Fitting a nanobody to an acidic helical surface

The site mixes acidic side chains with a small nonpolar patch, mostly on helices. Covering the patch sheds water favorably, but burying a carboxylate is costly unless the binder offers it a hydrogen bond or a positive charge. The target is a Mor transcription activator domain-containing protein from Gammaproteobacteria, and the binder is a 113-residue nanobody. All structures and changes in binding here come from computation, with nothing measured.

Target sequence: MTLVEEIAQEAGLEVMMLVCQIWGGQTLYIPDNPKPDHPIAQDIGYENLLHLVALYGGQTIHPPSLERPHLAQRAKARFLKQTGLSERRIAWVLGVSVNRIKYMLNGNKANAQWHERQEMEQELGA

Starting nanobody: QVQLQESGGGLVQAGGSLRLSCAASGNIFSTYMMGWYRQAPGKEREFVAAISRRGRAVYADSVKGRFTISRDNAKNTVYLQMNSLKPEDTAVYYCASASGTYWGQGTQVTVSS

Numbering runs sequentially along each chain, with no antibody scheme. In the starting model, the nanobody's CDR1 lies against target Q9 and E10, its CDR2 spreads over target A54 and reaches E6 and D32, and its framework meets target E47 and L50. CDR3 sits near target H51. Every swap is in the binder, and each mutant is built on and compared with the current lead, initially the starting design.

Binding-wise, the R56M mutant is predicted to be severely impaired. In CDR2, R56 forms a salt bridge with target D32, hydrogen bonds to the backbone of target V53 and G57, and lies against those two residues and A54. Methionine keeps a long flexible chain but has neither charge nor donors, which probably explains why the mutant finds no reliable placement.

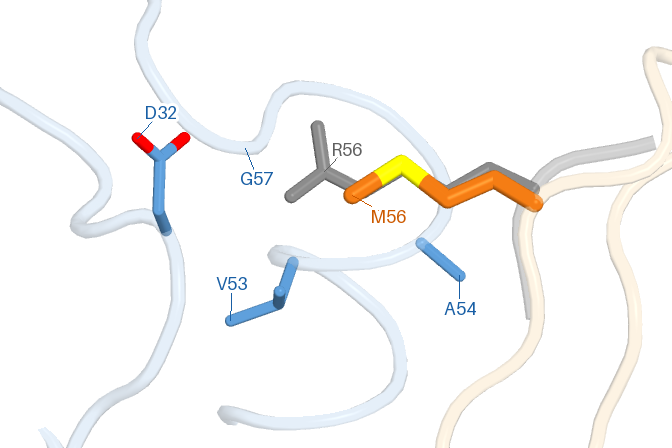
R56M near target D32, V53, A54 and G57, with the old side chain gray, the new one orange and target residues blue. Here and below, any dashes link polar atoms that lie close in one sampled model; the discussion ignores those that don't recur across predictions.

Under Y32F, the interface is expected to be neither stronger nor weaker. Either ring at this CDR1 position only grazes target Q9 and E10, so the hydroxyl seems dispensable. A hydrogen bond from binder Y37 to target E47 disappears without evident cost. The starting design stays the current lead.

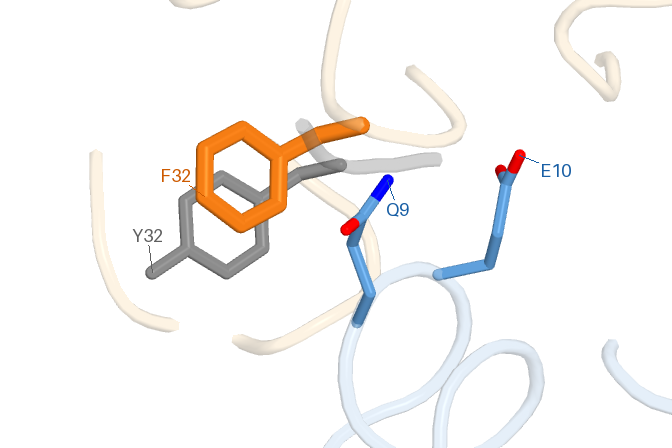
Y32F beside target Q9 and E10.

Predicted binding after R56Y+S99P deteriorates sharply. Tyrosine cannot reproduce arginine's salt bridge to target D32, while the CDR3 serine had only skimmed target E10, A11 and G12. The model settles on no dependable complex. Given R56M, the missing arginine is the natural suspect, though this pair alone cannot assign blame.

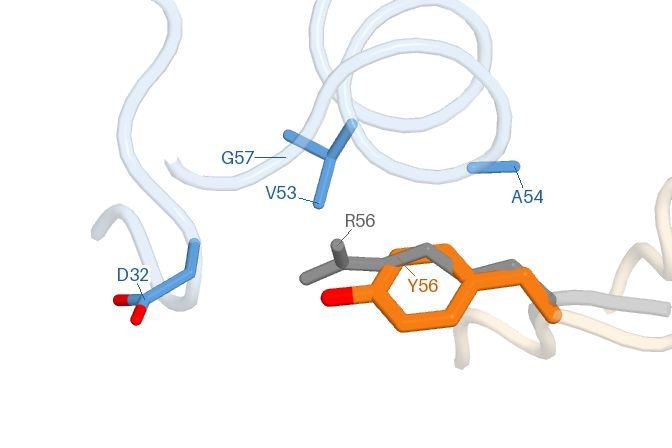
R56Y with target D32, V53, A54 and G57.

It would seem that S99A leaves predicted affinity where it was. Alanine has the same faint contact with target E10, A11 and G12 as serine, suggesting that the hydroxyl does little here. The swap is not kept.

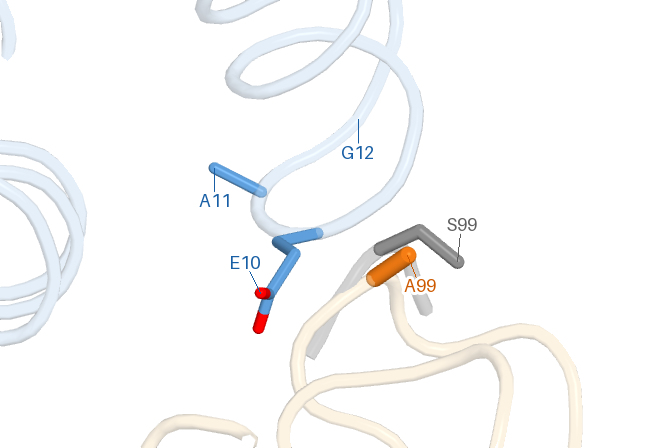
S99A next to target E10, A11 and G12.

With V58F introduced, computed affinity falls steeply. V58 in CDR2 rests on the nonpolar patch of target L50, V53 and A54. Phenylalanine is also hydrophobic, yet gives no trustworthy binding geometry. I infer that the space against this helix suits a compact branched side chain and cannot take a ring.

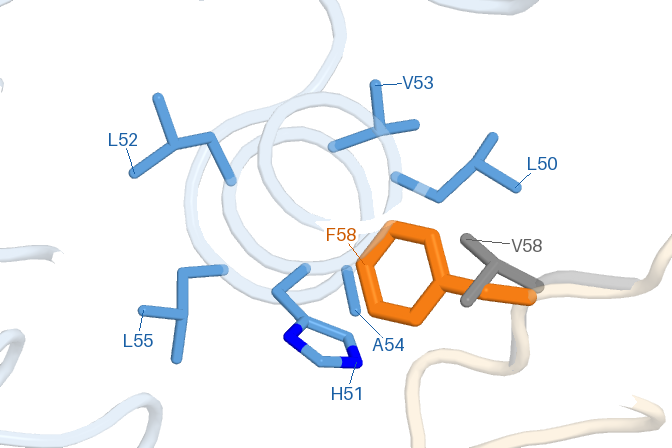
V58F laid onto the earlier design's pose, with target L50, H51, V53, A54 and L55.

Here's my read on S99W: probably a loss in predicted affinity. A serine that hardly reaches target E10, A11 and G12 gives way to the largest side chain, and the docking becomes uncertain. The indole may be too big for this spot, although there are no reliable new contacts to check.

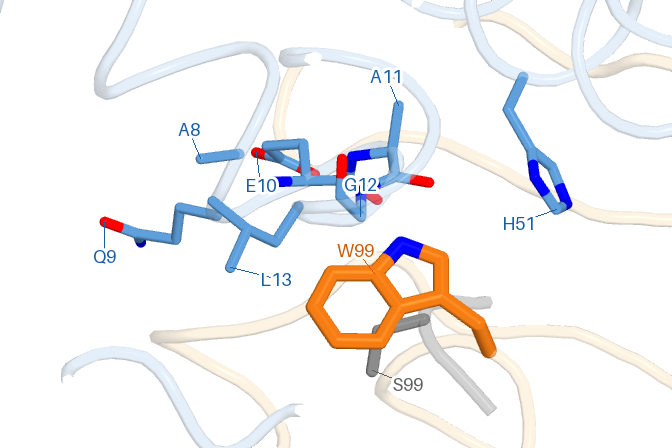
S99W among target E10, A11, G12 and H51.

Binding-wise, the S99P mutant is improved in the prediction. Proline sits against target A11 and H51, where serine made only glancing contact around A11, and binder A98 gives up its own contact with H51. The compact ring plausibly fills the space while stiffening CDR3, a combination that neither alanine nor tryptophan offers. This also points to R56Y as the trouble in the earlier pair. S99P becomes the current lead.

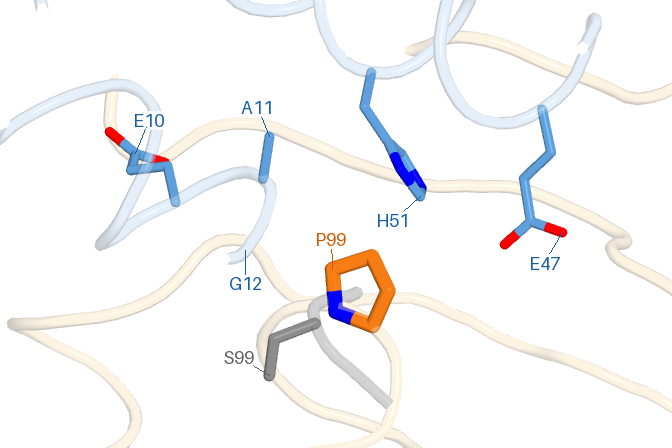
S99P with target E10, A11, G12, E47 and H51.

Under A50Q+V58Y, the modelled interface becomes much weaker. Binder A50 in CDR2 lies just within reach of target H51, and V58 covers target L50, V53 and A54. With both enlarged, no convincing complex emerges. The tyrosine echoes V58F and could account for the loss, leaving the effect of glutamine unknown.

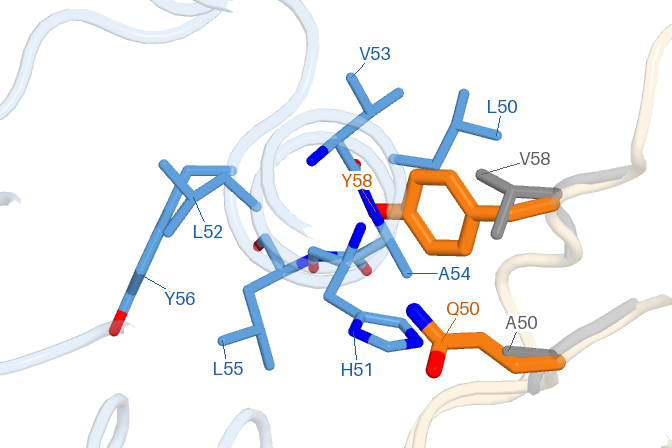
A50Q+V58Y laid onto the earlier design's pose, along target L50 through Y56.

Binding of the target after A98W is predicted to deteriorate greatly. In the current lead, this CDR3 alanine merely brushes target Q9 and E10, and with tryptophan the nanobody has no well-defined position. Light contact evidently need not mean spare room, and the indole may crowd the target or distort the loop.

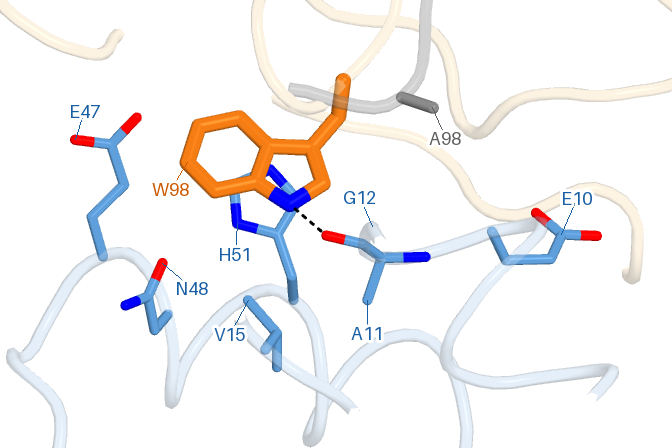
A98W with target E10, A11, G12, E47 and H51.

It would seem that Y32K+A50K leaves predicted affinity far lower. The original side chains make marginal contacts, Y32 with target Q9 and E10, and A50 with target H51. Lysines might look suited to an acidic surface, but no credible arrangement results. A charge buried without a partner at position 50 is one possible cause, though neither swap is tested alone.

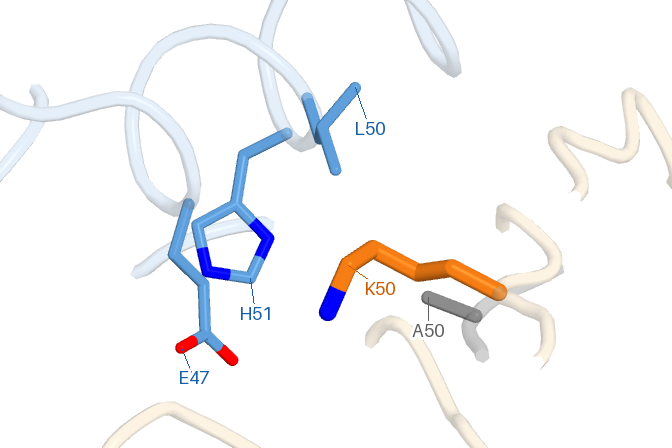
A50K near target E47, L50 and H51.

With Y32A+A98P introduced, predicted affinity rises. A32 remains on the fringe of target Q9 and E10, and P98 extends alanine's light contact with those residues to A11 and G12. Elsewhere, binder M33 makes a backbone-to-backbone hydrogen bond with target E10, present at the start but absent from the S99P model, and binder R53 gains a salt bridge to target E6. Binder T31 loses its hydrogen bond and packing with target Q9, and R53 its packing with E10. The loops may be settling into a better fit, but credit belongs to the pair. Both swaps join S99P in the current lead.

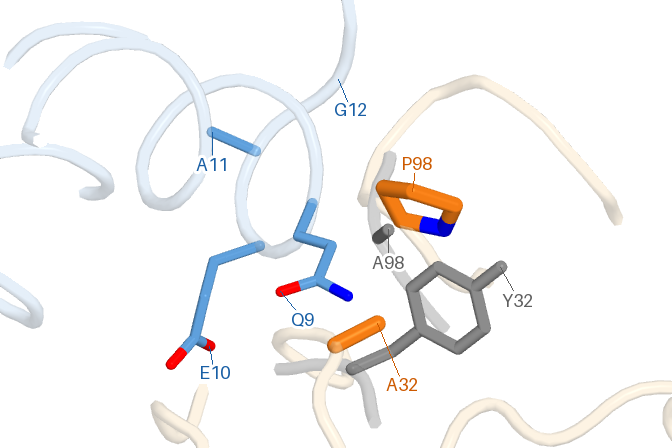
Y32A+A98P beside target Q9, E10, A11 and G12.

Here's my read on M33R: probably a large loss in predicted affinity. M33 in CDR1 hydrogen bonds to target E10 through its backbone and nestles among target E10, H51, A54 and L55. Arginine could in principle pair with the glutamate, but the complex is no longer modelled reliably. This partly nonpolar recess likely accommodates a thioether much better than a guanidinium.

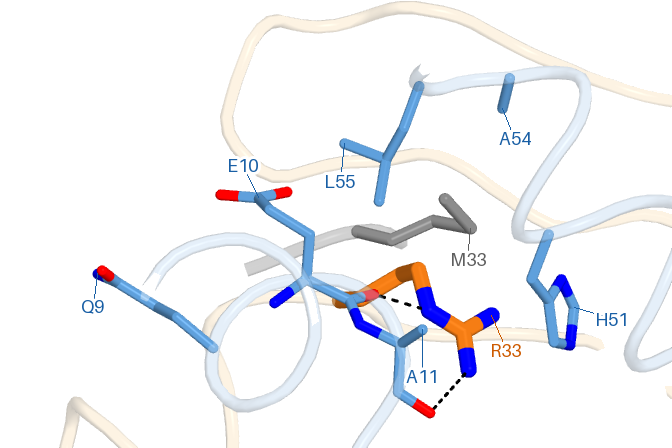
M33R among target Q9, E10, A11, H51, A54 and L55.

Binding-wise, the M33N+V58W mutant is heavily impaired in the model. Asparagine is shorter and more polar than the methionine that reaches target H51, A54 and L55, while tryptophan puts another ring where valine meets target L50, V53 and A54. No stable placement is found. Either swap could be responsible, judging from earlier results at both positions.

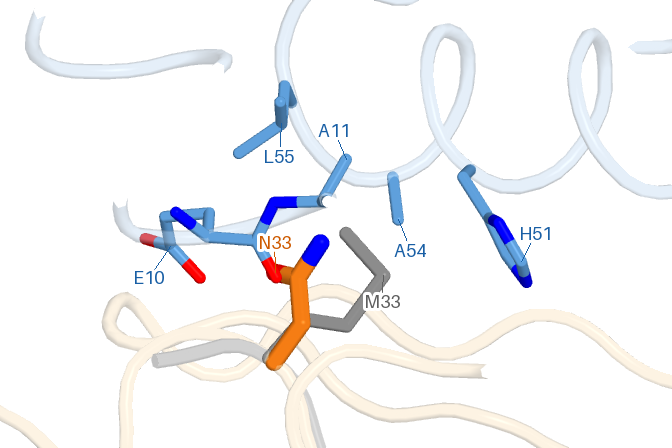
M33N laid onto the earlier design's pose, with target E10, A11, H51, A54 and L55.

Under Y59F+G100R, the interface is predicted to become stronger. Glycine 100 in CDR3 has no persistent contact, whereas arginine lies along target E47 and forms a salt bridge with it. Position 59 in CDR2 just grazes target L50 with either ring. Binder F47 also gains contact with target H51, and binder P99 firms up against target A11. The new charge pair is the likeliest explanation, although G100R is not isolated. Both swaps enter the current lead.

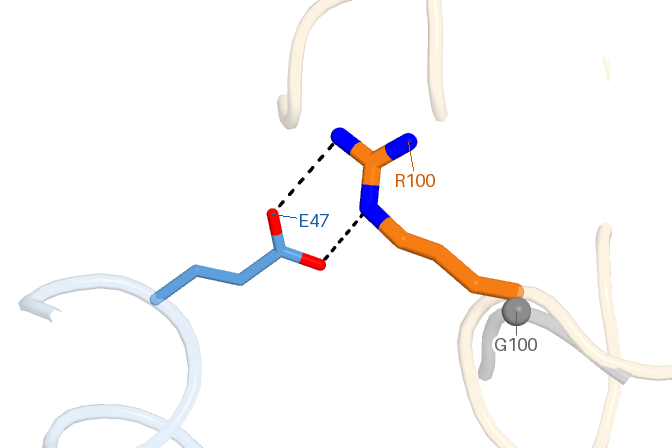
G100R with target E47, the old binder laid onto the new pose.

Computed binding after A32N+P98V deteriorates by a wide margin. N32 drifts out of contact with target Q9 and E10, and V98 meets target H51 instead of skimming Q9 through G12. Binder R53 regains packing with target E10, but binder F47 and P99 both lose H51, and M33 loses its backbone-to-backbone bond to E10. The pair appears to shift the loops, trading several contacts for less useful ones.

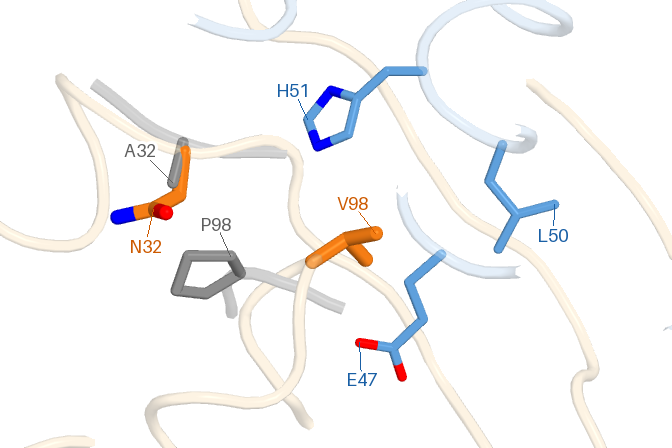
A32N+P98V with target E47, L50 and H51, the old binder laid onto the new pose.

It would seem that R54F+P99L leaves expected affinity much lower. In CDR2, phenylalanine gives up the salt bridge from R54 to target E6 and only brushes target E6 and L55. L99 keeps target H51 but not A11. Binder R100 gains a hydrogen bond to target N48, yet the M33 backbone pairing and R53 backbone bond with target E10 vanish, as does binder F47's contact with H51. Lost charge and a looser CDR3 may both contribute.

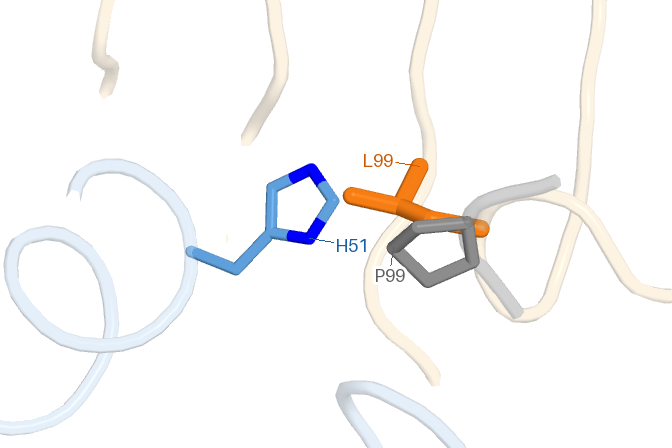
P99L with target H51, the old binder laid onto the new pose.

With R53K+P99F introduced, predicted affinity drops a long way. R53 in CDR2 hydrogen bonds to target E10 through its backbone, while lysine holds no lasting contact despite keeping the charge. F99 covers more than proline, touching target E10, A11, G12 and H51. However, binder M33 loses its backbone pairing with E10, binder F47 leaves H51, and R100 no longer lies against target E47. The ring may gain its contacts by displacing its neighbors, though the lysine could share the blame.

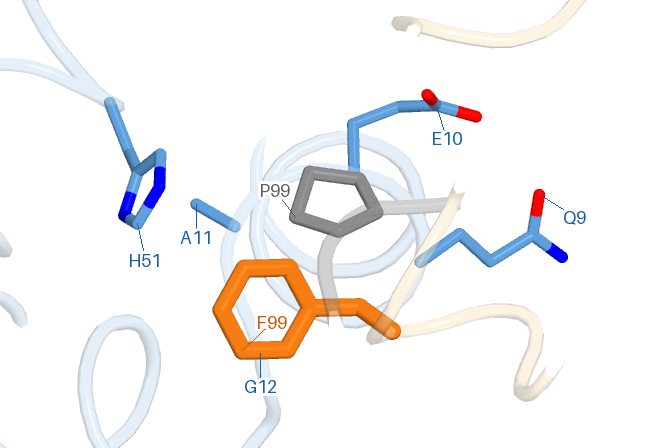
P99F with target Q9, E10, A11, G12 and H51, the old binder laid onto the new pose.

The best design overall carries Y32A+Y59F+A98P+S99P+G100R. It is predicted to bind far better than the start, and its interface is modelled with confidence.

Final nanobody: QVQLQESGGGLVQAGGSLRLSCAASGNIFSTAMMGWYRQAPGKEREFVAAISRRGRAVFADSVKGRFTISRDNAKNTVYLQMNSLKPEDTAVYYCASPPRTYWGQGTQVTVSS

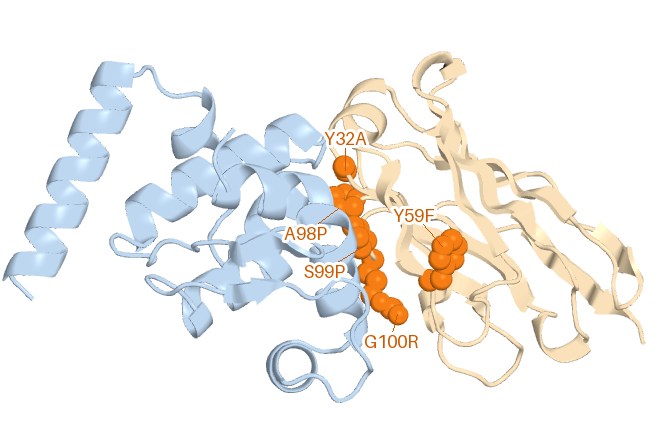
The whole final complex, with the target pale blue, the binder pale orange and the side chains that differ from the start as orange spheres.

For this target, the predictions favor a snug nonpolar center ringed by arginines that reach carboxylates. Binder R56 serves target D32 and the nearby backbone, R54 pairs with target E6, and R100 with target E47, though only R56 is probed alone. In the center, binder M33 supplies a flexible, uncharged chain against target H51 and L55, and V58 a compact one against target L50, V53 and A54. The backbones of binder M33 and R53 hold target E10, and framework Y37 and F47 cover target E47 and its surroundings.

In CDR3, the predictions favor proline at 99, with proline at 98 and alanine at CDR1 position 32 supported only as a pair. They disfavor rings at 58, bulky residues at 98 or 99, replacing R56, and charge at 33. Enlarging binder A50 also looks risky, though it is tried only in pairs. Added positive charge appears useful where it can reach a specific acidic partner, and added bulk is best avoided where it disturbs the contacts with target E10 and H51.